# Nanobody variants against a bacterial polymerase nucleotidyl transferase domain-containing protein

The target, a bacterial polymerase nucleotidyl transferase domain-containing protein: MKSSKDIKTKLEDRKKELFEKSPIKTLAIFGSFARNEQKLTSDLDLMVEFHSRVGSEFIELADELEEILGIKVDLVSKKGIKERYFERIKEDLIYV

The starting nanobody, numbered sequentially rather than by an antibody scheme: EVQLVESGGGLVQPGRSLTLSCAASGSKLYPYYMGWYRQAPGKQRELVAAILDDSTHYADSVKGRFTISRDNAKNSIYLQMNSLRPEDTALYYCARIRGHRPDSVYWGQGTQVTVSS

Co-folded model of the target and the binder:
């Protein structure tokens, strides 16, 4: 089972490539992996914020993240999250 | 557990329009990449359109004819299908999308669209 530390390291190793392919502003681990509560079957929750509009780049990013990490990824947009929910999880976020 | 329920399918003549709707329960749609897939007889399920925030994506075969939209207050997404062709005949699925792979998607039950004279 991969830890959030292992995941962060893998993403940091590829950060330049990932951020060049998509206009990523921030990328963070949240959910069970951020809290060390993940199970063997858990999907990795990643929150992304973009500088600008994206087209197919979002789907391609999600696929690439799964390929890099070898686990299923649930990629969500920061802009789509209610402020109240963000306030509850923000201290758990692990930024890449 | 998220549930996705599609509606709005039917039998229509070529050149006509339909609007598909997908209502979600058990989870809010607005933070997730949502979309429409379709499966024609004898073919694999394919992505038709997808939406995240203000960003949209369309398959080349439907670009310019179909429009995906989202209403966060109704926790729903829609697919406006104009200038329908016989090759658009398929079972249309609403989906919460994690990637292109089939096991990366939460599915609805589907709504049938049939385009025939």
């Amino acid at each position: 089972m991969k830890s959030s530390k292992d995941i962060k390291t893998k993403l940091e190793d590829r950060k330049k490539e990932l951020f060049e392919k998509s206009p990523i502003k921030t990328l963070a681990i949240f959910g069970s992996f951020a809290r060390n509560e993940q199970k063997l079957t858990s999907d990795l929750d990643l929150m992304v914020e973009f500088h600008s509009r994206v087209g197919s780049e979002f789907i391609e990013l999600a696929d690439e993240l799964e390929e890099i990490l070898g686990i299923k990824v649930d990629l969500v947009s920061k802009k789509g999250i209610k402020e109240r929910y963000f306030e509850r999880i923000k201290e758990d976020l692990i930024y890449v | 557990e998220v549930q996705l329920v599609e509606s709005g399918g039917g039998l229509v003549q070529p050149g006509r329009s339909l609007t598909l709707s997908c209502a979600a329960s058990g989870s809010k749609l607005y933070p997730y990449y949502m979309g429409w897939y379709r499966q024609a007889p004898g073919k694999q399920r394919e992505l038709v359109a997808a939406i995240l925030d203000d960003s949209t994506h369309y398959a080349d075969s439907v670009k310019g004819r179909f429009t995906i939209s989202r209403d966060n207050a109704k926790n729903s997404i829609y697919l406006q299908m104009n200038s329908l062709r016989p090759e658009d005949t398929a079972l249309y699925y609403c989906a919460r999308i994690r990637g292109h792979r089939p096991d990366s998607v939460y599915w609805g039950q589907g709504t049938q669209v049939t385009v025939s004279s």

All structures and all effects of replacements are inferred from computation, not measured.

## Asp53 to Phe

Does replacing the binder's Asp53 with Phe weaken or strengthen binding? It weakens predicted binding. In CDR2, Asp53 hydrogen-bonds to target Ser77 and rests against target Lys79. A phenyl ring cannot make that bond, which may explain the loss, but the variant has no reliably modelled position on the target. The starting design remains the baseline.

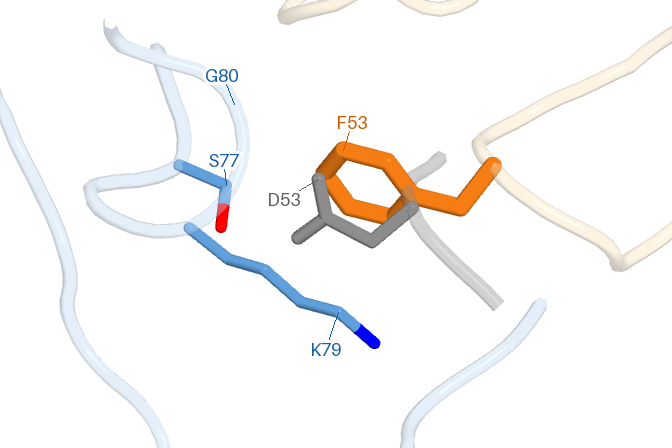
Asp53 to Phe, with the old side chain in gray, the new one in orange and target Ser77, Lys79 and Gly80 in blue. These views use one predicted model apiece and draw its polar contacts as dashes; a bond that most other predictions lack is treated as absent in the text.

## Pro31 to Leu, Asp53 to Gln and Gly99 to Arg

Does a variant with Pro31 to Leu, Asp53 to Gln and Gly99 to Arg outperform the baseline? No, it is predicted to underperform. In the baseline, Pro31 in CDR1 shares a backbone hydrogen bond with target Ser77, Asp53 bonds to the same serine, and Gly99 in CDR3 grazes target Ile59 and Asp63. The variant cannot be placed with confidence, so its contacts are unknown and no single replacement can be blamed.

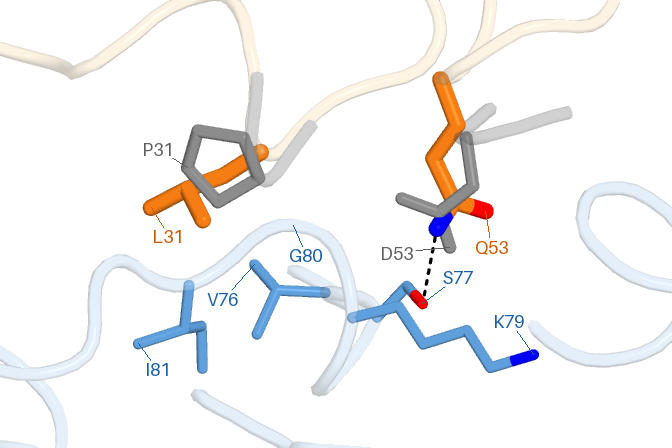
Pro31 to Leu and Asp53 to Gln, with target Val76, Ser77, Lys79, Gly80 and Ile81.

## Tyr30 to Ser

True or false: Tyr30 to Ser would cost the binder some of its binding. False; it makes a large predicted gain and becomes the baseline. Tyr30 in CDR1 lies against target Gly80, Ile81 and Lys82. Serine keeps only the Gly80 contact but adds a hydrogen bond to that residue's backbone, suggesting that this loop suits a small polar group better than a ring. Elsewhere, binder Arg98 gains a hydrogen bond to the backbone of target Val73.

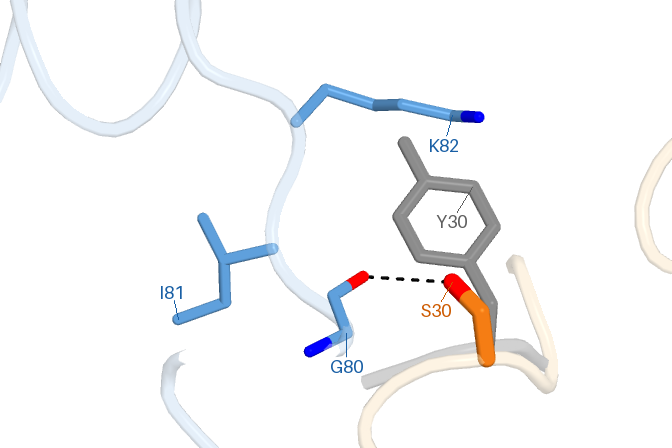
Tyr30 to Ser, with target Gly80, Ile81 and Lys82.

## Pro31 to Ala

Is binding better after Pro31 to Ala, or not? Not better; predicted binding is about unchanged, and the baseline keeps proline. Both residues touch target Val76 and Gly80 and form the backbone hydrogen bond with target Ser77. That bond uses main-chain atoms, which probably explains why the proline ring is dispensable.

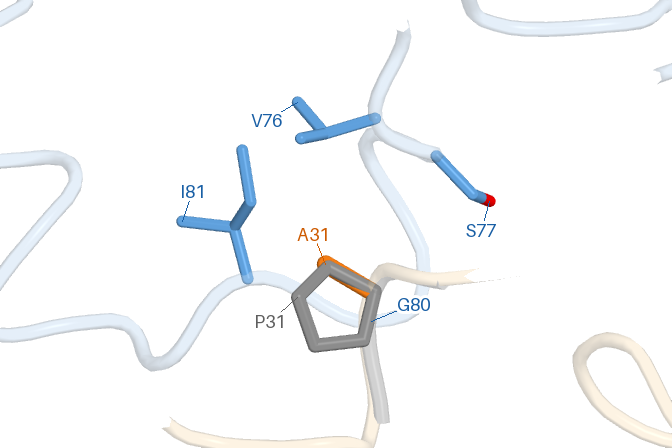
Pro31 to Ala, with target Val76, Ser77, Gly80 and Ile81.

## His57 to Asn

How would binding shift if the binder took on His57 to Asn? It is predicted to strengthen, and Asn57 joins the baseline. At this CDR2 position, neither the baseline's histidine nor the new asparagine holds a steady contact with the target, so the contacts do not explain the gain.

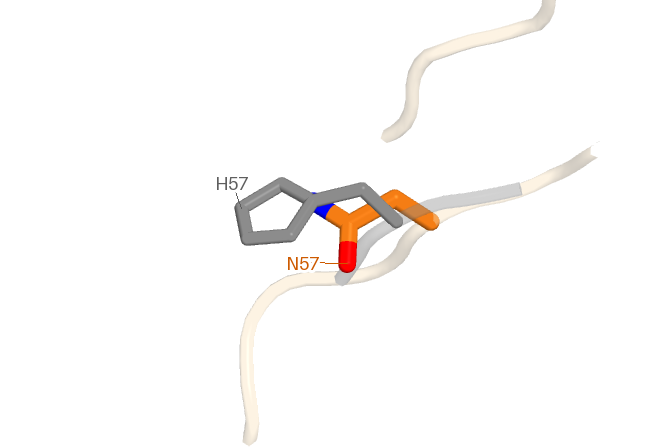
His57 to Asn, with no target residue near enough to be drawn.

## Tyr32 to Ser, Asp53 to Leu and Arg98 to Phe

Does a variant with Tyr32 to Ser, Asp53 to Leu and Arg98 to Phe retain less affinity than the baseline? Yes, it is predicted to retain far less. In the baseline, Tyr32 hydrogen-bonds to target Asp74 and lies against target Val76, Asp53 bonds to target Ser77, and Arg98 forms a salt bridge with target Asp43. Leucine and phenylalanine have no polar side-chain groups, and serine lacks tyrosine's reach. Several contacts may therefore fail together, though no dependable structure of the complex is available to show it.

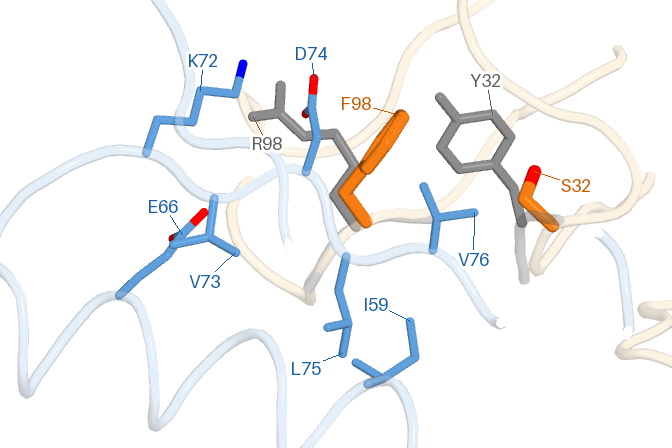
Arg98 to Phe and Tyr32 to Ser, with target Ile59, Glu66 and Lys72 through Val76.

## Asp53 to Gln

Does Asp53 to Gln alone weaken or strengthen binding? It weakens modelled binding, so Asp53 stays. Glutamine still rests against target Lys79 but loses the hydrogen bond to target Ser77. Polarity alone seems insufficient here: aspartate probably has the length to meet the serine, and its negative charge may also suit the nearby lysine.

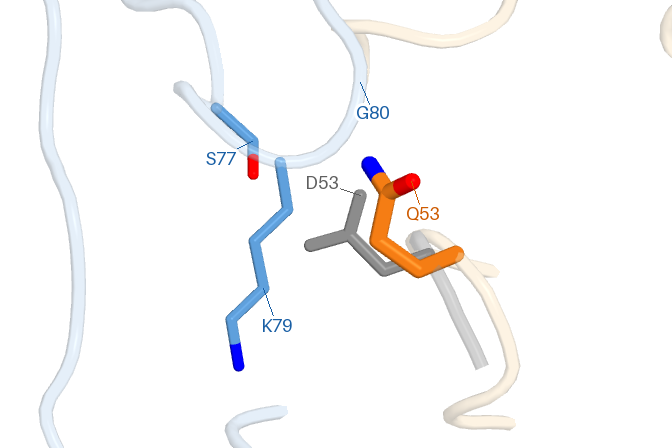
Asp53 to Gln, with target Ser77, Lys79 and Gly80.

## Ile97 to Tyr

Does the Ile97 to Tyr variant outperform the baseline at binding? No, it underperforms in the prediction. Either side chain at this CDR3 position meets target Ile59. Elsewhere, binder Tyr33 and Arg98 pick up contacts, while binder Ser55 loses its hydrogen bond to the backbone of target Val54. The larger ring may nudge the binder into a less favorable fit.

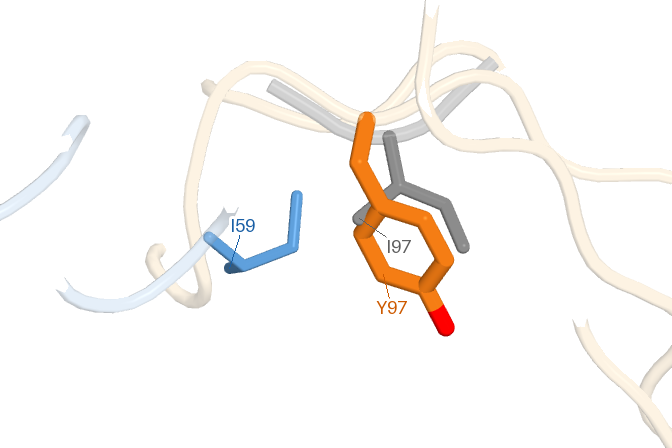
Ile97 to Tyr, with target Ile59.

## Leu52 to Ile, Ser104 to Asn and Val105 to Asn

True or false: Leu52 to Ile, Ser104 to Asn and Val105 to Asn would together cost some binding. False; predicted binding improves, and all three enter the baseline. Ile52 in CDR2 keeps leucine's hydrophobic contact with target Phe58 and also reaches target Gly55. In CDR3, Asn104 hydrogen-bonds to target Glu66, which serine only brushes, while position 105 has no steady contact before or after. Binder Arg96 and Arg98 gain salt bridges to target Asp74 as binder Tyr32 loses its hydrogen bond there. The credit cannot be divided among the replacements.

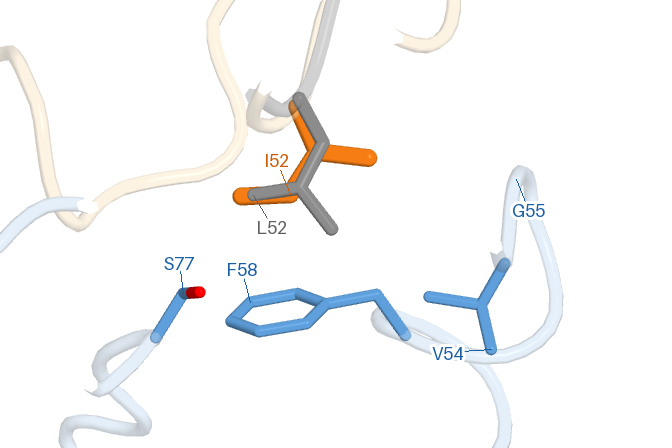
Leu52 to Ile, with target Val54, Gly55, Phe58 and Ser77.

## Pro31 to Leu, Tyr33 to Pro and Arg98 to Ser

Is binding better after Pro31 to Leu, Tyr33 to Pro and Arg98 to Ser, or not? It is not; computed binding is worse. Leu31 keeps proline's contacts and adds target Ile81, and Pro33 still meets target Phe58 and Ile59, as tyrosine does. Ser98 gives up arginine's salt bridges with target Asp43 and Asp74. The lost charge or the loss of the broad ring at position 33 could contribute, but this variant does not separate them.

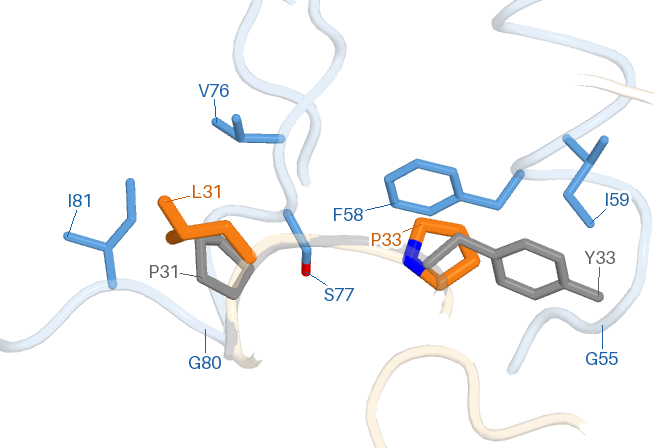
Pro31 to Leu and Tyr33 to Pro, with target Phe58, Ile59, Val76, Ser77, Gly80 and Ile81.

## Pro31 to Tyr, Tyr33 to Phe and Ser55 to Arg

How would binding shift with Pro31 to Tyr, Tyr33 to Phe and Ser55 to Arg? It is expected to weaken. Tyr31 and Phe33 preserve the old contacts and extend to target Ile81 and Gly55, respectively. Arg55 in CDR2 loses serine's hydrogen bond to the backbone of target Val54 and brings a positive charge close to target Arg53. Binder Arg98 also trades its salt bridges with target Asp43 and Asp74 for one with target Glu66. Repulsion or crowding at binder position 55 is a plausible cause, though it is not isolated.

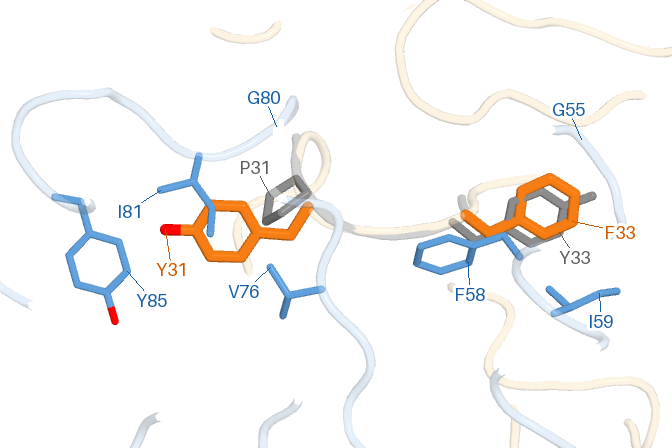
Pro31 to Tyr and Tyr33 to Phe, with target Gly55, Phe58, Ile59, Val76, Gly80 and Ile81.

## Ser30 to Asn, Ile97 to Met and Tyr106 to Asn

Does a variant with Ser30 to Asn, Ile97 to Met and Tyr106 to Asn retain less affinity than the baseline? Yes, its predicted affinity is much lower. Asn30 still touches target Gly80 but lacks serine's hydrogen bond to its backbone. Met97 keeps the contact with target Ile59, and Asn106 in CDR3 loses tyrosine's glancing contact with target Asp43. The missing hydrogen bond is the clearest change and fits the earlier gain from Ser30, but all three replacements may share in the loss.

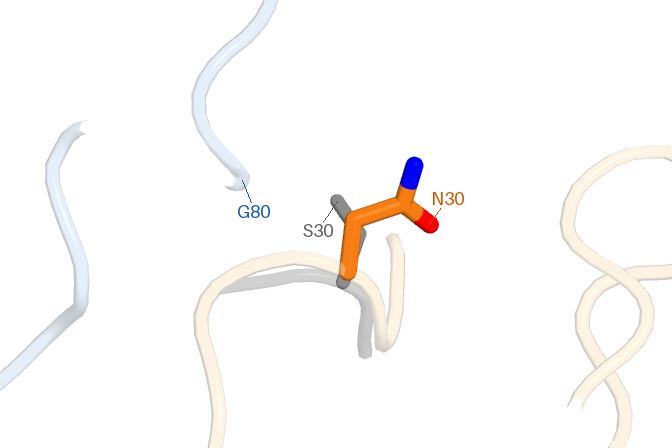
Ser30 to Asn, with target Gly80.

## Arg98 to His

Does Arg98 to His weaken or strengthen binding? Neither; predicted binding is about steady, and Arg98 stays. Histidine lies against target Asp74 without arginine's salt bridges to target Asp43 and Asp74. Binder Tyr32 regains its hydrogen bond to target Asp74, which may compensate. Surface salt bridges can also be worth little, because water competes for both charges.

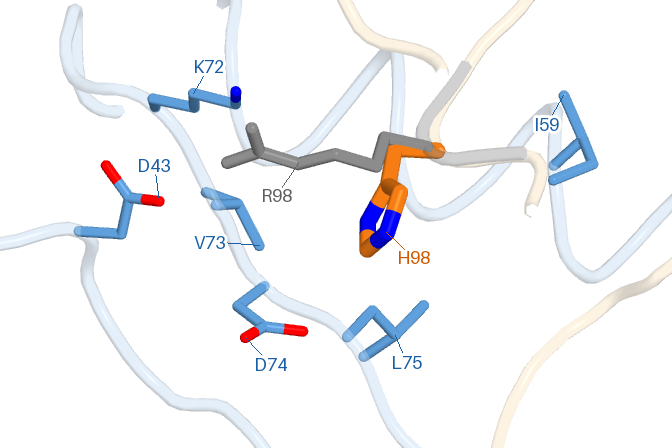
Arg98 to His, with target Asp43, Ile59 and Lys72 through Leu75.

## Pro31 to Leu, Ser55 to Gly and His100 to Ser

Does a variant with Pro31 to Leu, Ser55 to Gly and His100 to Ser outperform the baseline? No, the two are predicted to perform alike, and the baseline stands. Leu31 adds a contact with target Ile81, while binder Gly55 loses the hydrogen bond to target Val54. In CDR3, Ser100 gives up histidine's packing against target Ile59, Glu60 and Asp63 but keeps both kinds of hydrogen bond, backbone and side-chain, to that aspartate. The changes may each matter little, or they may cancel.

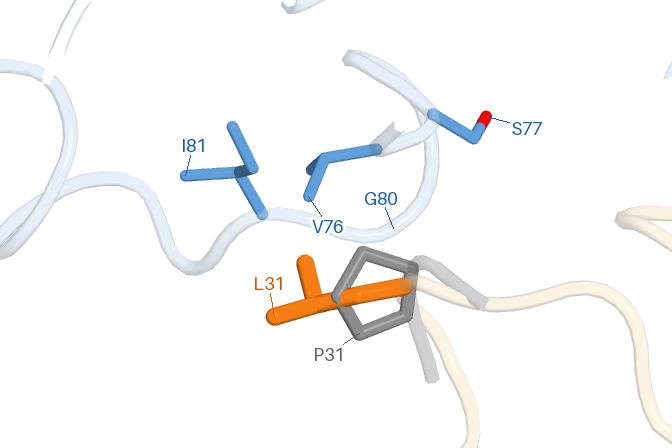
Pro31 to Leu, with target Val76, Ser77, Gly80 and Ile81.

## Ser55 to Leu

True or false: Ser55 to Leu would cost the binder some of its binding. True, some predicted binding is lost. Leucine presses against target Arg53 and Val54 in place of serine's hydrogen bond, and binder Asp54 loses its backbone hydrogen bond to target Arg53. The preceding glycine variant lacks both bonds at no net cost, so bulk beside this target loop is the likelier problem.

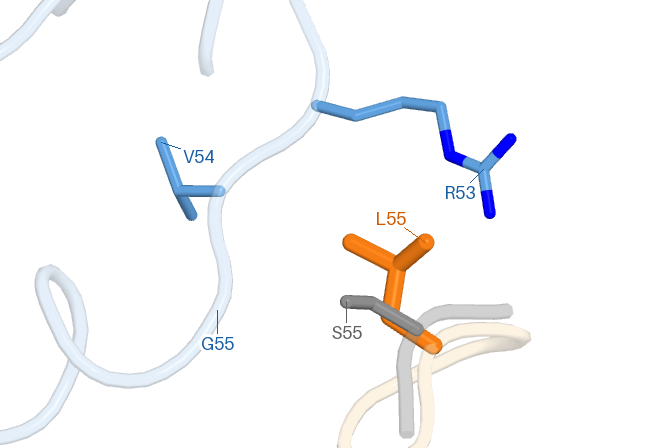
Ser55 to Leu, with target Arg53, Val54 and Gly55.

## Leu29 to Val, Ser55 to Gly and His100 to Ser

Is binding better after Leu29 to Val, Ser55 to Gly and His100 to Ser, or not? Yes, it is predicted to be better, and all three pass into the baseline. Position 29 in CDR1 has no steady target contact with either residue. Binder Gly55 only skims target Arg53 and Val54, Ser100 keeps the hydrogen bonds to target Asp63, and Ile52 gains contacts with target Val54 and Ser77. The same glycine and serine give no gain alongside Leu31, so Val29 may help by shaping its loop, or Leu31 may mask a benefit of the pair.

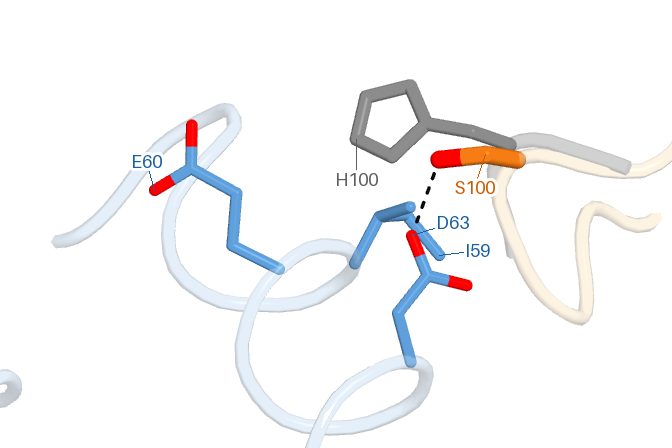
His100 to Ser, with target Ile59, Glu60 and Asp63.

## Asn104 to Asp

How would binding shift if the binder took on Asn104 to Asp? It is not expected to shift appreciably, and Asn104 stays. In this baseline the asparagine only brushes target Glu66 and Lys72. Aspartate forms a salt bridge with the lysine but sits near the like-charged glutamate, and binder Arg101 loses its own salt bridge to that glutamate. Attraction and repulsion appear to cancel.

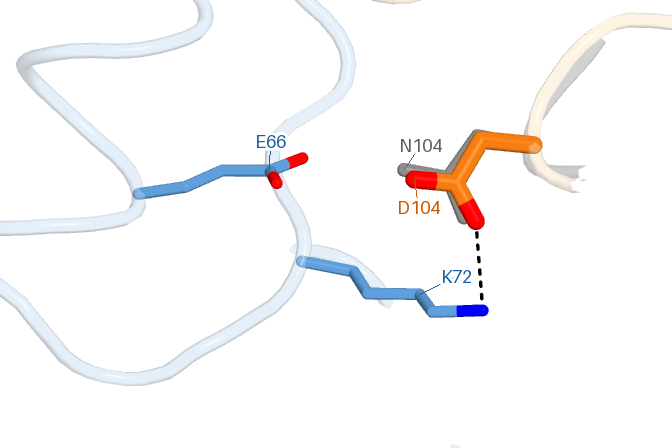
Asn104 to Asp, with target Glu66 and Lys72.

## What this target wants from a binder

The best design carries Val29, Ser30, Ile52, Gly55, Asn57, Ser100, Asn104 and Asn105. It is predicted to bind far better than the starting nanobody, with a confidently modelled interface.

Its sequence: EVQLVESGGGLVQPGRSLTLSCAASGSKVSPYYMGWYRQAPGKQRELVAAIIDDGTNYADSVKGRFTISRDNAKNSIYLQMNSLRPEDTALYYCARIRGSRPDNNYWGQGTQVTVSS

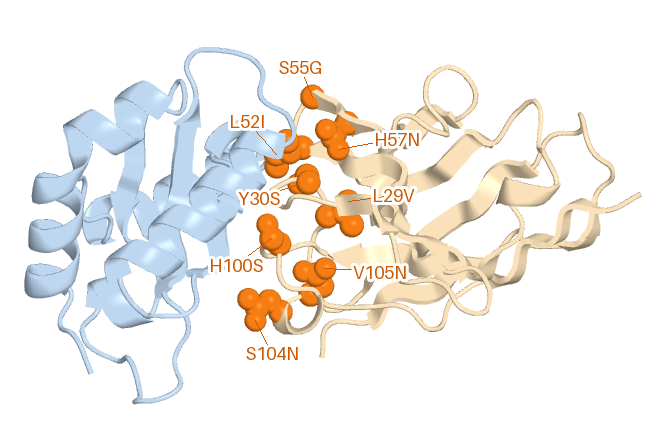
The whole final complex, with the target in pale blue, the binder in pale orange and side chains that differ from the start as orange spheres.

Around target Ser77 to Gly80, the predictions favor short side chains that form hydrogen bonds. Binder Ser30 bonds to the backbone of target Gly80 and gives the only large gain, and every variant that replaces binder Asp53 fares worse. Binder position 31 bonds through its backbone and accepts alanine as readily as proline.

At target Phe58 and Ile59, they favor hydrophobic packing from binder Tyr33, Ile52 and Ile97. The target's acidic residues take polar or positive partners: binder Ser100 meets target Asp63, binder Arg101 meets target Glu66, and binder Arg96 and Arg98 meet target Asp74, although histidine serves about as well at position 98. Binder Asp54 pairs with target Arg53, and the neighboring binder position 55 does best with glycine or serine. Binder Asn57 is also favored, for reasons the contacts do not reveal.

The predictions argue against tyrosine at binder positions 30 and 97, larger neutral residues at 53, and bulky residues at 55. They show no benefit from a negative charge at 104, where the target presents both charges side by side.